Side-chain preferences of a minibinder against archaeal ribosomal protein uL23

The surface covered by the binder lay on uL23, a protein of the archaeal large ribosomal subunit. It joined the target's N-terminal segment and nearby strands to the end of one helix and the hydrophobic C-terminal tail, mixing nonpolar side chains with charged groups and exposed backbone.

The target sequence was: MDPTEVIIRPVSSESALDRLERENKLTFIVSSKANKQIIKEAFEKLYGVKVKSVNTCITTSGEKKAIIRLEKEYSASELATKIGLL

The 92-residue starting binder was: SRKTRELIFLIRFDKAHIKMAGRMIKETKAKLHEAKHVTHDKKAERKDRKKLRKYKKWRKRLKAELKELKIALKAQKALDKKNGYHHHHHHH

Backbone model:
């Protein structure tokens, strides 16, 4: 699955920003067709980072939300700045 | 307003990804040139041509989305002003 089709848009909620600063995590809306492994691989390929873990849930609007924790060698804040989130 | 801040956030995201798509297009063009003229690798050439088409399409979609977001932002700022809402930030 093409990484550009997996990663749809960022989530900018207060809790998403808190996780970014405190837990080295980025939060995205992702394709409903993508499982955790597909999301991990797509994110790593698209942004050139290593992902430690992915948690997913379904939002109230029926969209799939992924909480993506980066390996400690990578800063979620630094990536967020690079891709315009901060 | 909250909606205005969300639109600005999405605009910045799309701008960054348009830049990224541009870099991917440039890199793919270089790989295509190498496959075609240096290694003569027809499998790589076909693969790179497909990627190039995909990245160009993606950039075009992003540019269209950015245009719509800018229109939405302008409309939301006008709506905020009508409702007596000022652009005062208090979240980031």

All structures and binding effects described here were computed from models of the interface, and none was measured.

Binder helix 1 ran across target residues R9 to S12, F28, Y47 and I83 to L85, while helix 2 met target D2, T4 and L46. Mutations always refer to the binder. Each mutant was compared with the parent sequence, meaning the best design up to that point.

The first mutant combined F9W and R12Q. Binder F9 had rested against target P10, V11, S12 and L85, and R12 had hydrogen-bonded to the backbone of target G84. Predicted binding was far weaker, and the pair was discarded. No reliable bound arrangement emerged. Tryptophan may have been too bulky, or glutamine too short to reach the backbone.

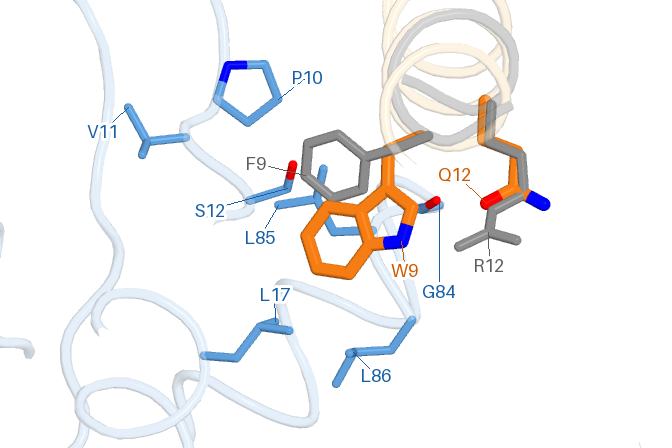
F9W and R12Q near target P10, S12, G84 and L85, with old side chains in gray, new ones in orange and target residues in blue. Dashes in these pictures mark polar contacts in a single prediction; only those that persist from model to model count as bonds in the text.

L10V and H17M altered a leucine that touched target P10 and a histidine that lay against target Y47 and hydrogen-bonded to it. Computed binding went down sharply. The binder's placement became uncertain, perhaps because methionine could not replace the histidine's hydrogen bond or because valine shortened the reach toward the proline.

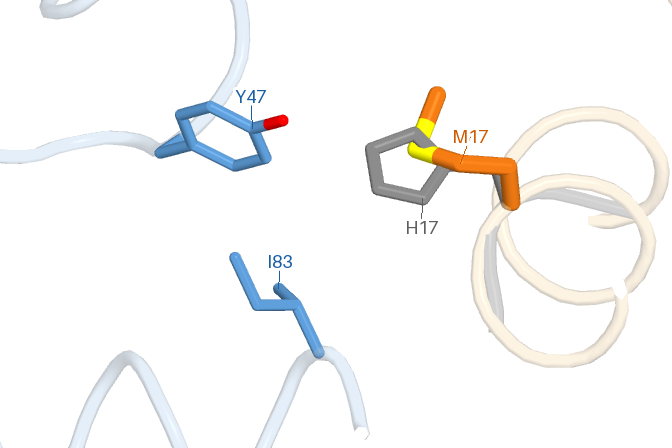
H17M beside target Y47 and I83, with the mutant laid onto the parent's pose.

K3R changed a residue with no persistent target contact, and K54Q changed one that formed a salt bridge with target D2. Together they were expected to enhance affinity, and this mutant became the parent sequence. Binder R3 still had no steady partner, while Q54 lay against target D2. The salt bridge was evidently dispensable, although the contacts did not explain the gain.

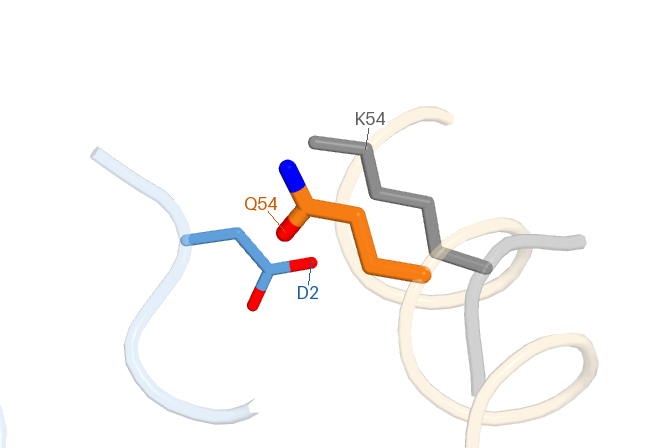
K54Q beside target D2.

In helix 2, K57M and R61V replaced a lysine that grazed target E5 and an arginine hydrogen-bonded to the backbone of target T4. The pair was predicted to destabilize the complex greatly. The model gave no dependable pose. Both new side chains were nonpolar, which probably suited this polar, acidic stretch of the target poorly.

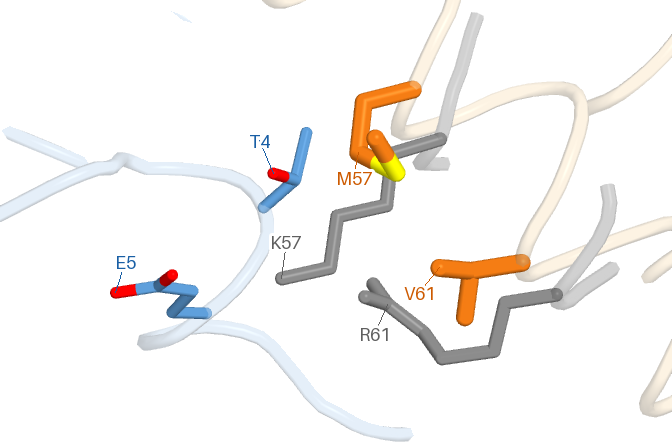
R61V and K57M near target T4 and E5.

E6Y and F13W came next. Binder E6 had only brushed target S12, whereas F13 sat against target P10, F28 and L85. Predicted binding was much weaker. Y6 skimmed target R9 and S12, and W13 added target R9 and I83 to the old partners. Wider contact thus brought no benefit, possibly because the larger indole fitted this hydrophobic patch less well.

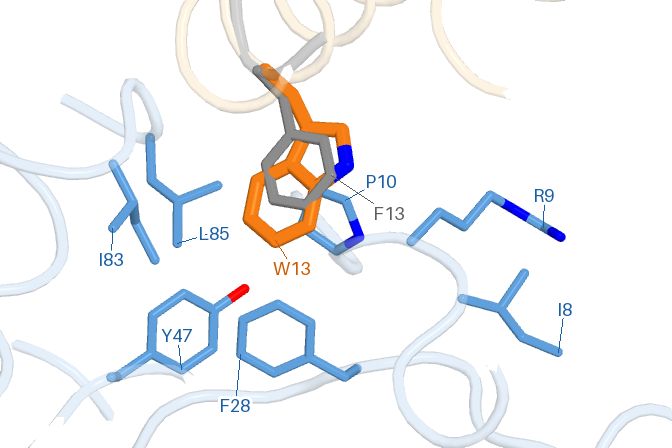
F13W among target R9, P10, F28, I83 and L85.

R12L and W58N replaced the arginine bonded to target G84 and a tryptophan that covered target T4 and L46. A large reduction in affinity was expected. The binder could not be placed with confidence. Leucine has no side-chain hydrogen-bond donor and asparagine offers little nonpolar surface, so each helix may have lost an anchor.

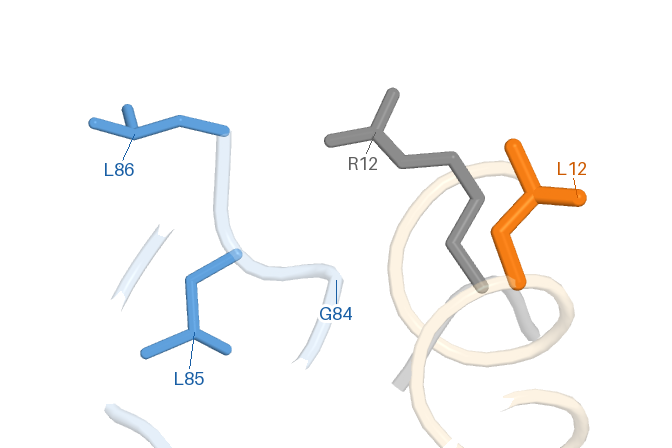
R12L near target G84, L85 and L86, with the mutant laid onto the parent's pose.

M20V was paired with R61H. The methionine had leaned on target L46 and Y47, and the arginine had bonded to the backbone of target T4. Computed binding fell steeply. No trustworthy pose remained, and both replacements, being shorter, may have failed to span the gap to the target.

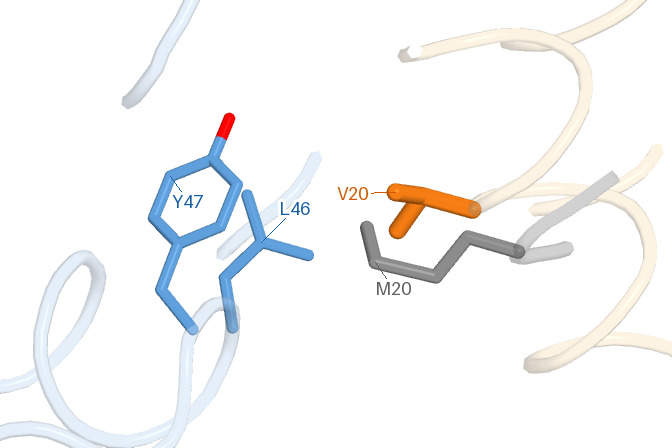
M20V beside target L46 and Y47.

L10I and M20Q changed the binder's contacts with target P10 and with target L46 and Y47, respectively. The complex was predicted to be strongly destabilized. Its geometry was left unresolved. Glutamine resembles methionine in length but is polar, a plausible mismatch for these partners, while the branching of isoleucine may have disturbed the helix or its fit.

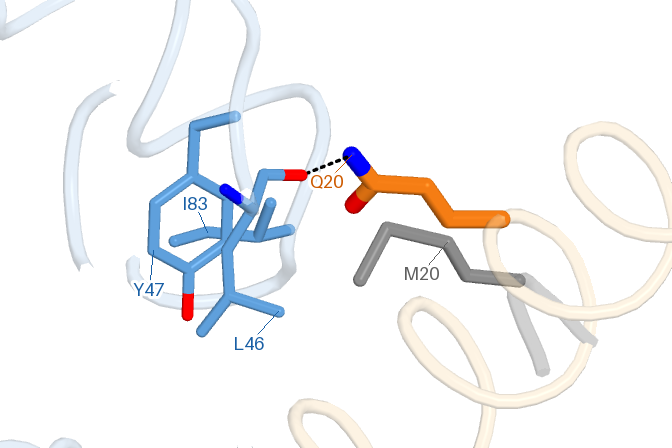
M20Q near target L46, Y47 and I83.

L10Y was tested alone, replacing the leucine that touched target P10. Predicted binding was essentially unchanged, and the parent sequence was retained. The tyrosine lay against target R9 instead, suggesting that one contact had been traded for another of similar value.

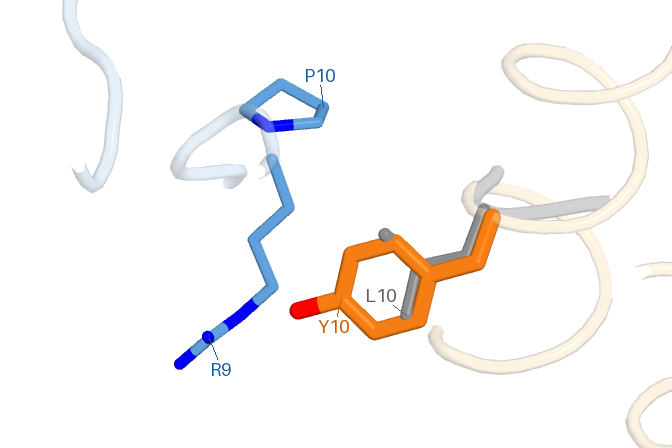
L10Y beside target R9 and P10.

F9Y and Q54M altered the phenylalanine on target P10, S12 and L85 and the glutamine on target D2. They were expected to reduce affinity substantially. Y9 kept only target S12, M54 stayed against D2, and binder M20 lost target L46. The added hydroxyl may have pushed the ring off its nonpolar partners, though methionine beside an aspartate could also have been costly.

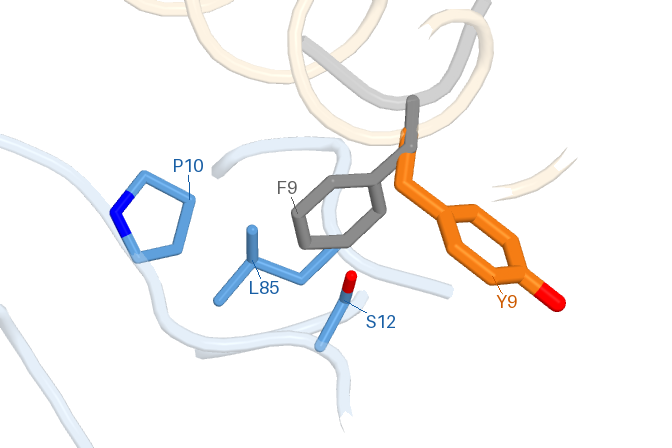
F9Y near target P10, S12 and L85.

F9N changed the same phenylalanine, this time alongside R61L at the arginine bonded to target T4. Computed binding dropped a long way. No convincing complex was modelled. Asparagine was probably a poor partner for target P10 and L85, and leucine could not supply the arginine's hydrogen bond.

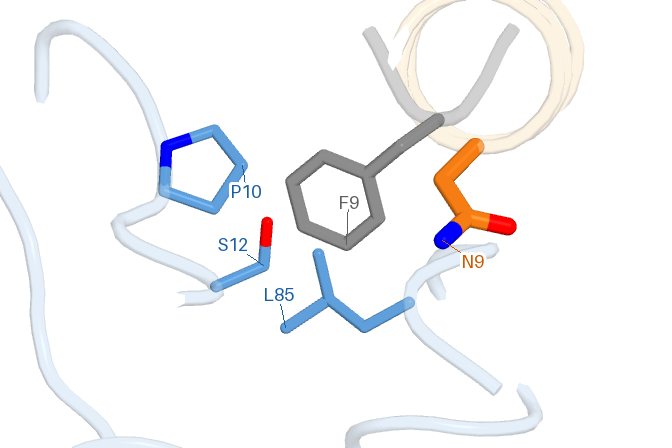
F9N near target P10, S12 and L85.

F9I, on its own, again replaced the ring that met target P10, S12 and L85. Predicted binding was stronger, and the mutation entered the parent sequence. I9 retained target S12 and L85 but gave up P10. A compact hydrophobic side chain may have let the helix settle better, consistent with the poor showing of mutants carrying larger or more polar residues here.

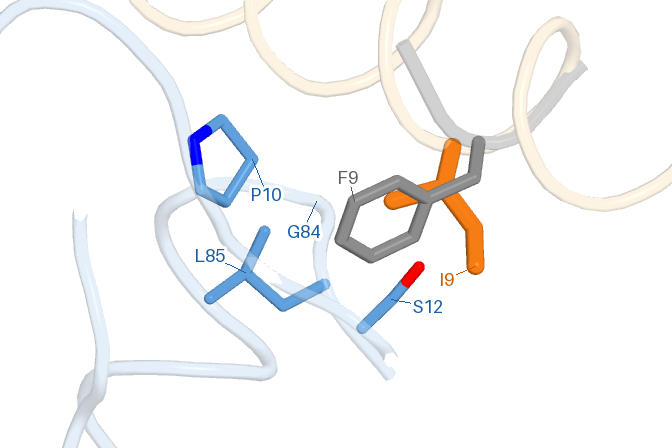
F9I near target P10, S12, G84 and L85.

L10R and R12F replaced the leucine, now touching target R9 and P10, and the arginine that lay on target G84 and bonded to its backbone. Severe destabilization was predicted. The binding mode was uncertain. The new arginine may have been repelled by target R9, and phenylalanine could not keep the hydrogen bond.

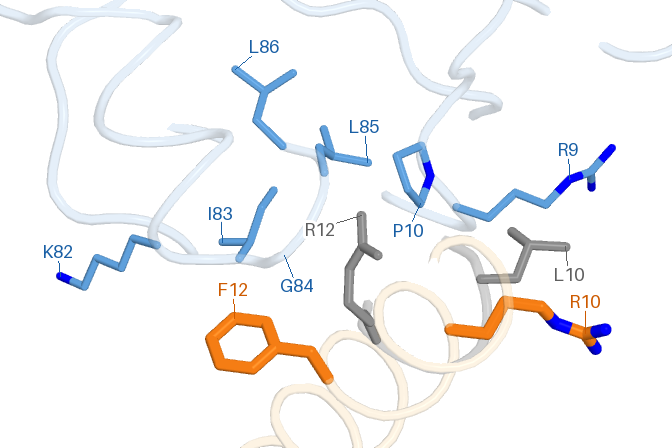
R12F and L10R near target R9, P10, G84 and L85.

R5K changed a residue lacking any steady target contact, while A16D changed an alanine that sat against target I83. Computed binding went down. K5 likewise found no partner, D16 remained against I83, and binder F13 lost target R9. A charge pressed against a hydrophobic side chain seemed the likelier cause, although it was not tested separately.

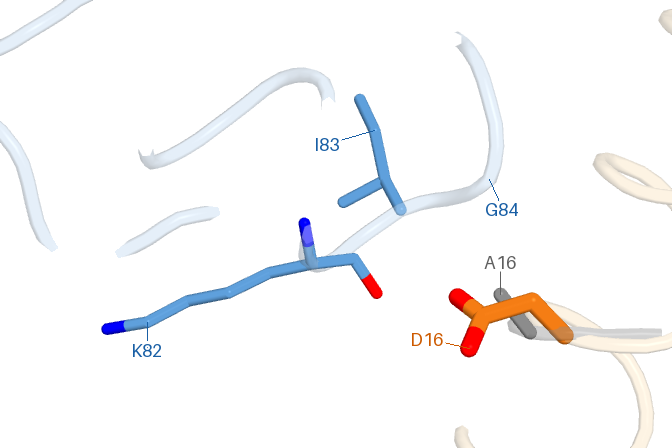
A16D beside target K82, I83 and G84.

R12T and H17I involved the residues hydrogen-bonded to target G84 and Y47, the histidine also touching target I83. Predicted binding was far weaker. The binder had no well-defined position. Threonine was probably too short to reach the backbone, and isoleucine had no polar group to offer the tyrosine.

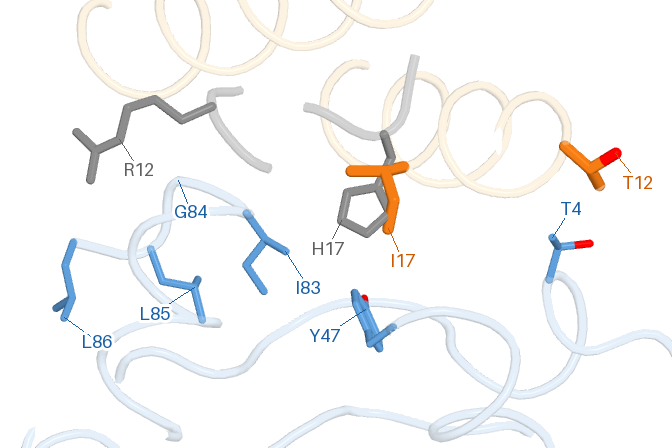
H17I and R12T near target Y47, I83 and G84.

R5Q alone revisited an arginine with no lasting target contact. It was expected to leave affinity about the same and was not adopted. Q5 also made no steady contact, and binder F13 again lost target R9. That contact therefore appeared to matter little, and the tolerance at position 5 strengthened the suspicion against A16D.

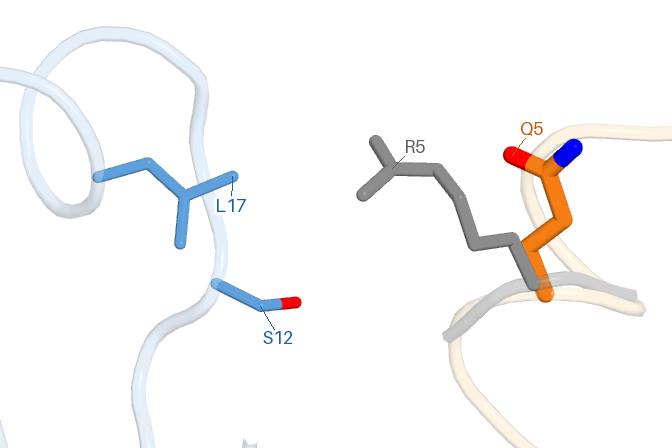
R5Q with target S12 and L17.

M20Y and R61V replaced the methionine on target Y47 and the arginine bonded to target T4. Computed binding declined heavily. No credible pose was found. A rigid ring may have crowded the methionine's site, but every mutant lacking binder R61 had fared similarly, so the lost hydrogen bond was an equally plausible cause.

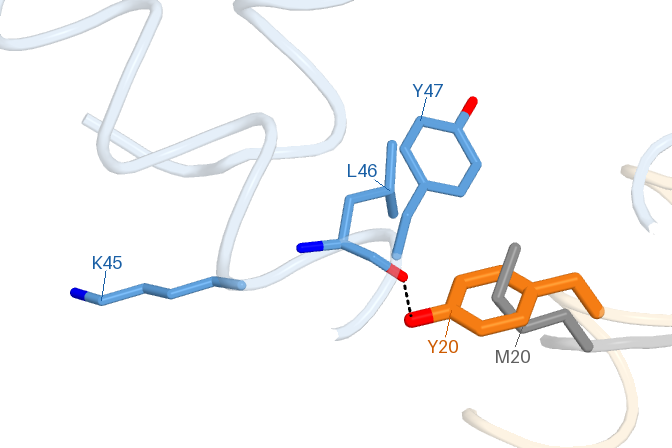
M20Y near target K45, L46 and Y47.

L10Y was then combined with K51E. The leucine had touched target R9 and P10, and the lysine had no consistent partner. The pair was predicted to stabilize the complex and was kept. Y10 held both target residues, E51 formed a salt bridge with target K45, binder M24 gained target L46, and binder I9 lost target L85. The charge reversal offered a natural explanation, since L10Y alone had been neutral, but that test preceded F9I and the credit could not be divided.

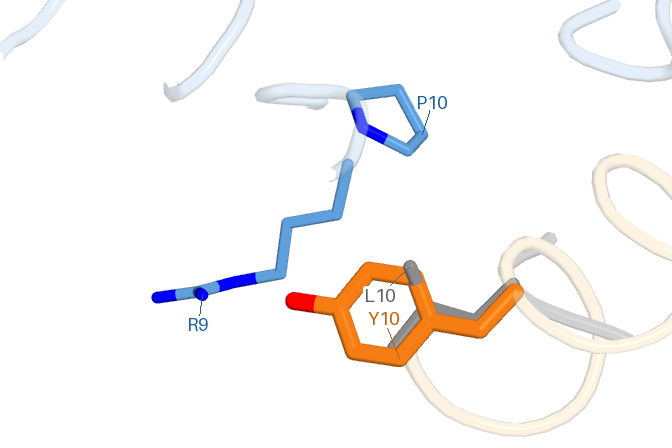
L10Y against target R9 and P10.

This mutant was the best design overall, carrying K3R, F9I, L10Y, K51E and K54Q. Its interface was modelled with confidence, and its predicted binding was far stronger than that of the starting binder.

The final sequence was: SRRTRELIIYIRFDKAHIKMAGRMIKETKAKLHEAKHVTHDKKAERKDRKELRQYKKWRKRLKAELKELKIALKAQKALDKKNGYHHHHHHH

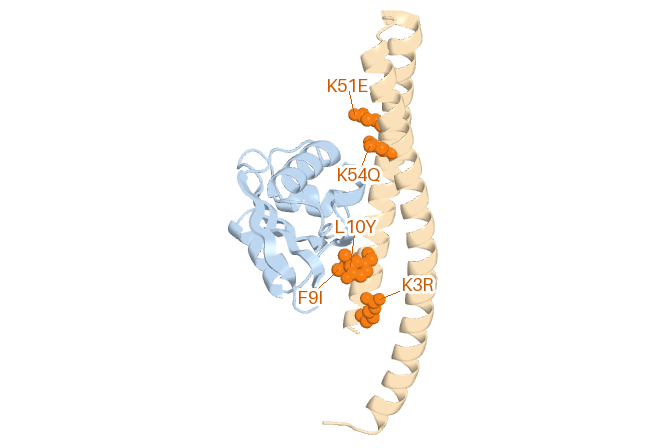
The whole final complex, with the target in pale blue, the binder in pale orange and side chains that differ from the start as orange spheres.

The predictions favored a binder whose helix 1 combined nonpolar packing with well-placed hydrogen bonds. Binder F13 covered target P10, F28 and L85, the small A16 faced target I83, and the flexible M20 and M24 met target Y47 and L46. Position 9 did best with isoleucine, although it was no longer a steady contact in the final model, and position 10 accepted leucine or tyrosine against target R9 and P10. Binder R12 and R61 supplied long donors to the backbone of target G84 and T4, and H17 bonded to target Y47. On helix 2, Y55 and W58 covered target T4, with W58 also reaching L46. The favored design set an acid at position 51 opposite target K45 and needed no positive charge at position 54.

The predictions argued against shortening either backbone-bonding arginine or making it nonpolar, replacing H17 with a hydrophobic residue, enlarging the rings at positions 9 and 13, shrinking W58, exchanging M20 for a shorter, polar or aromatic residue, and placing a charge against target I83. These cautions all came from paired mutations, so they apply more firmly to the combinations tested than to any single residue.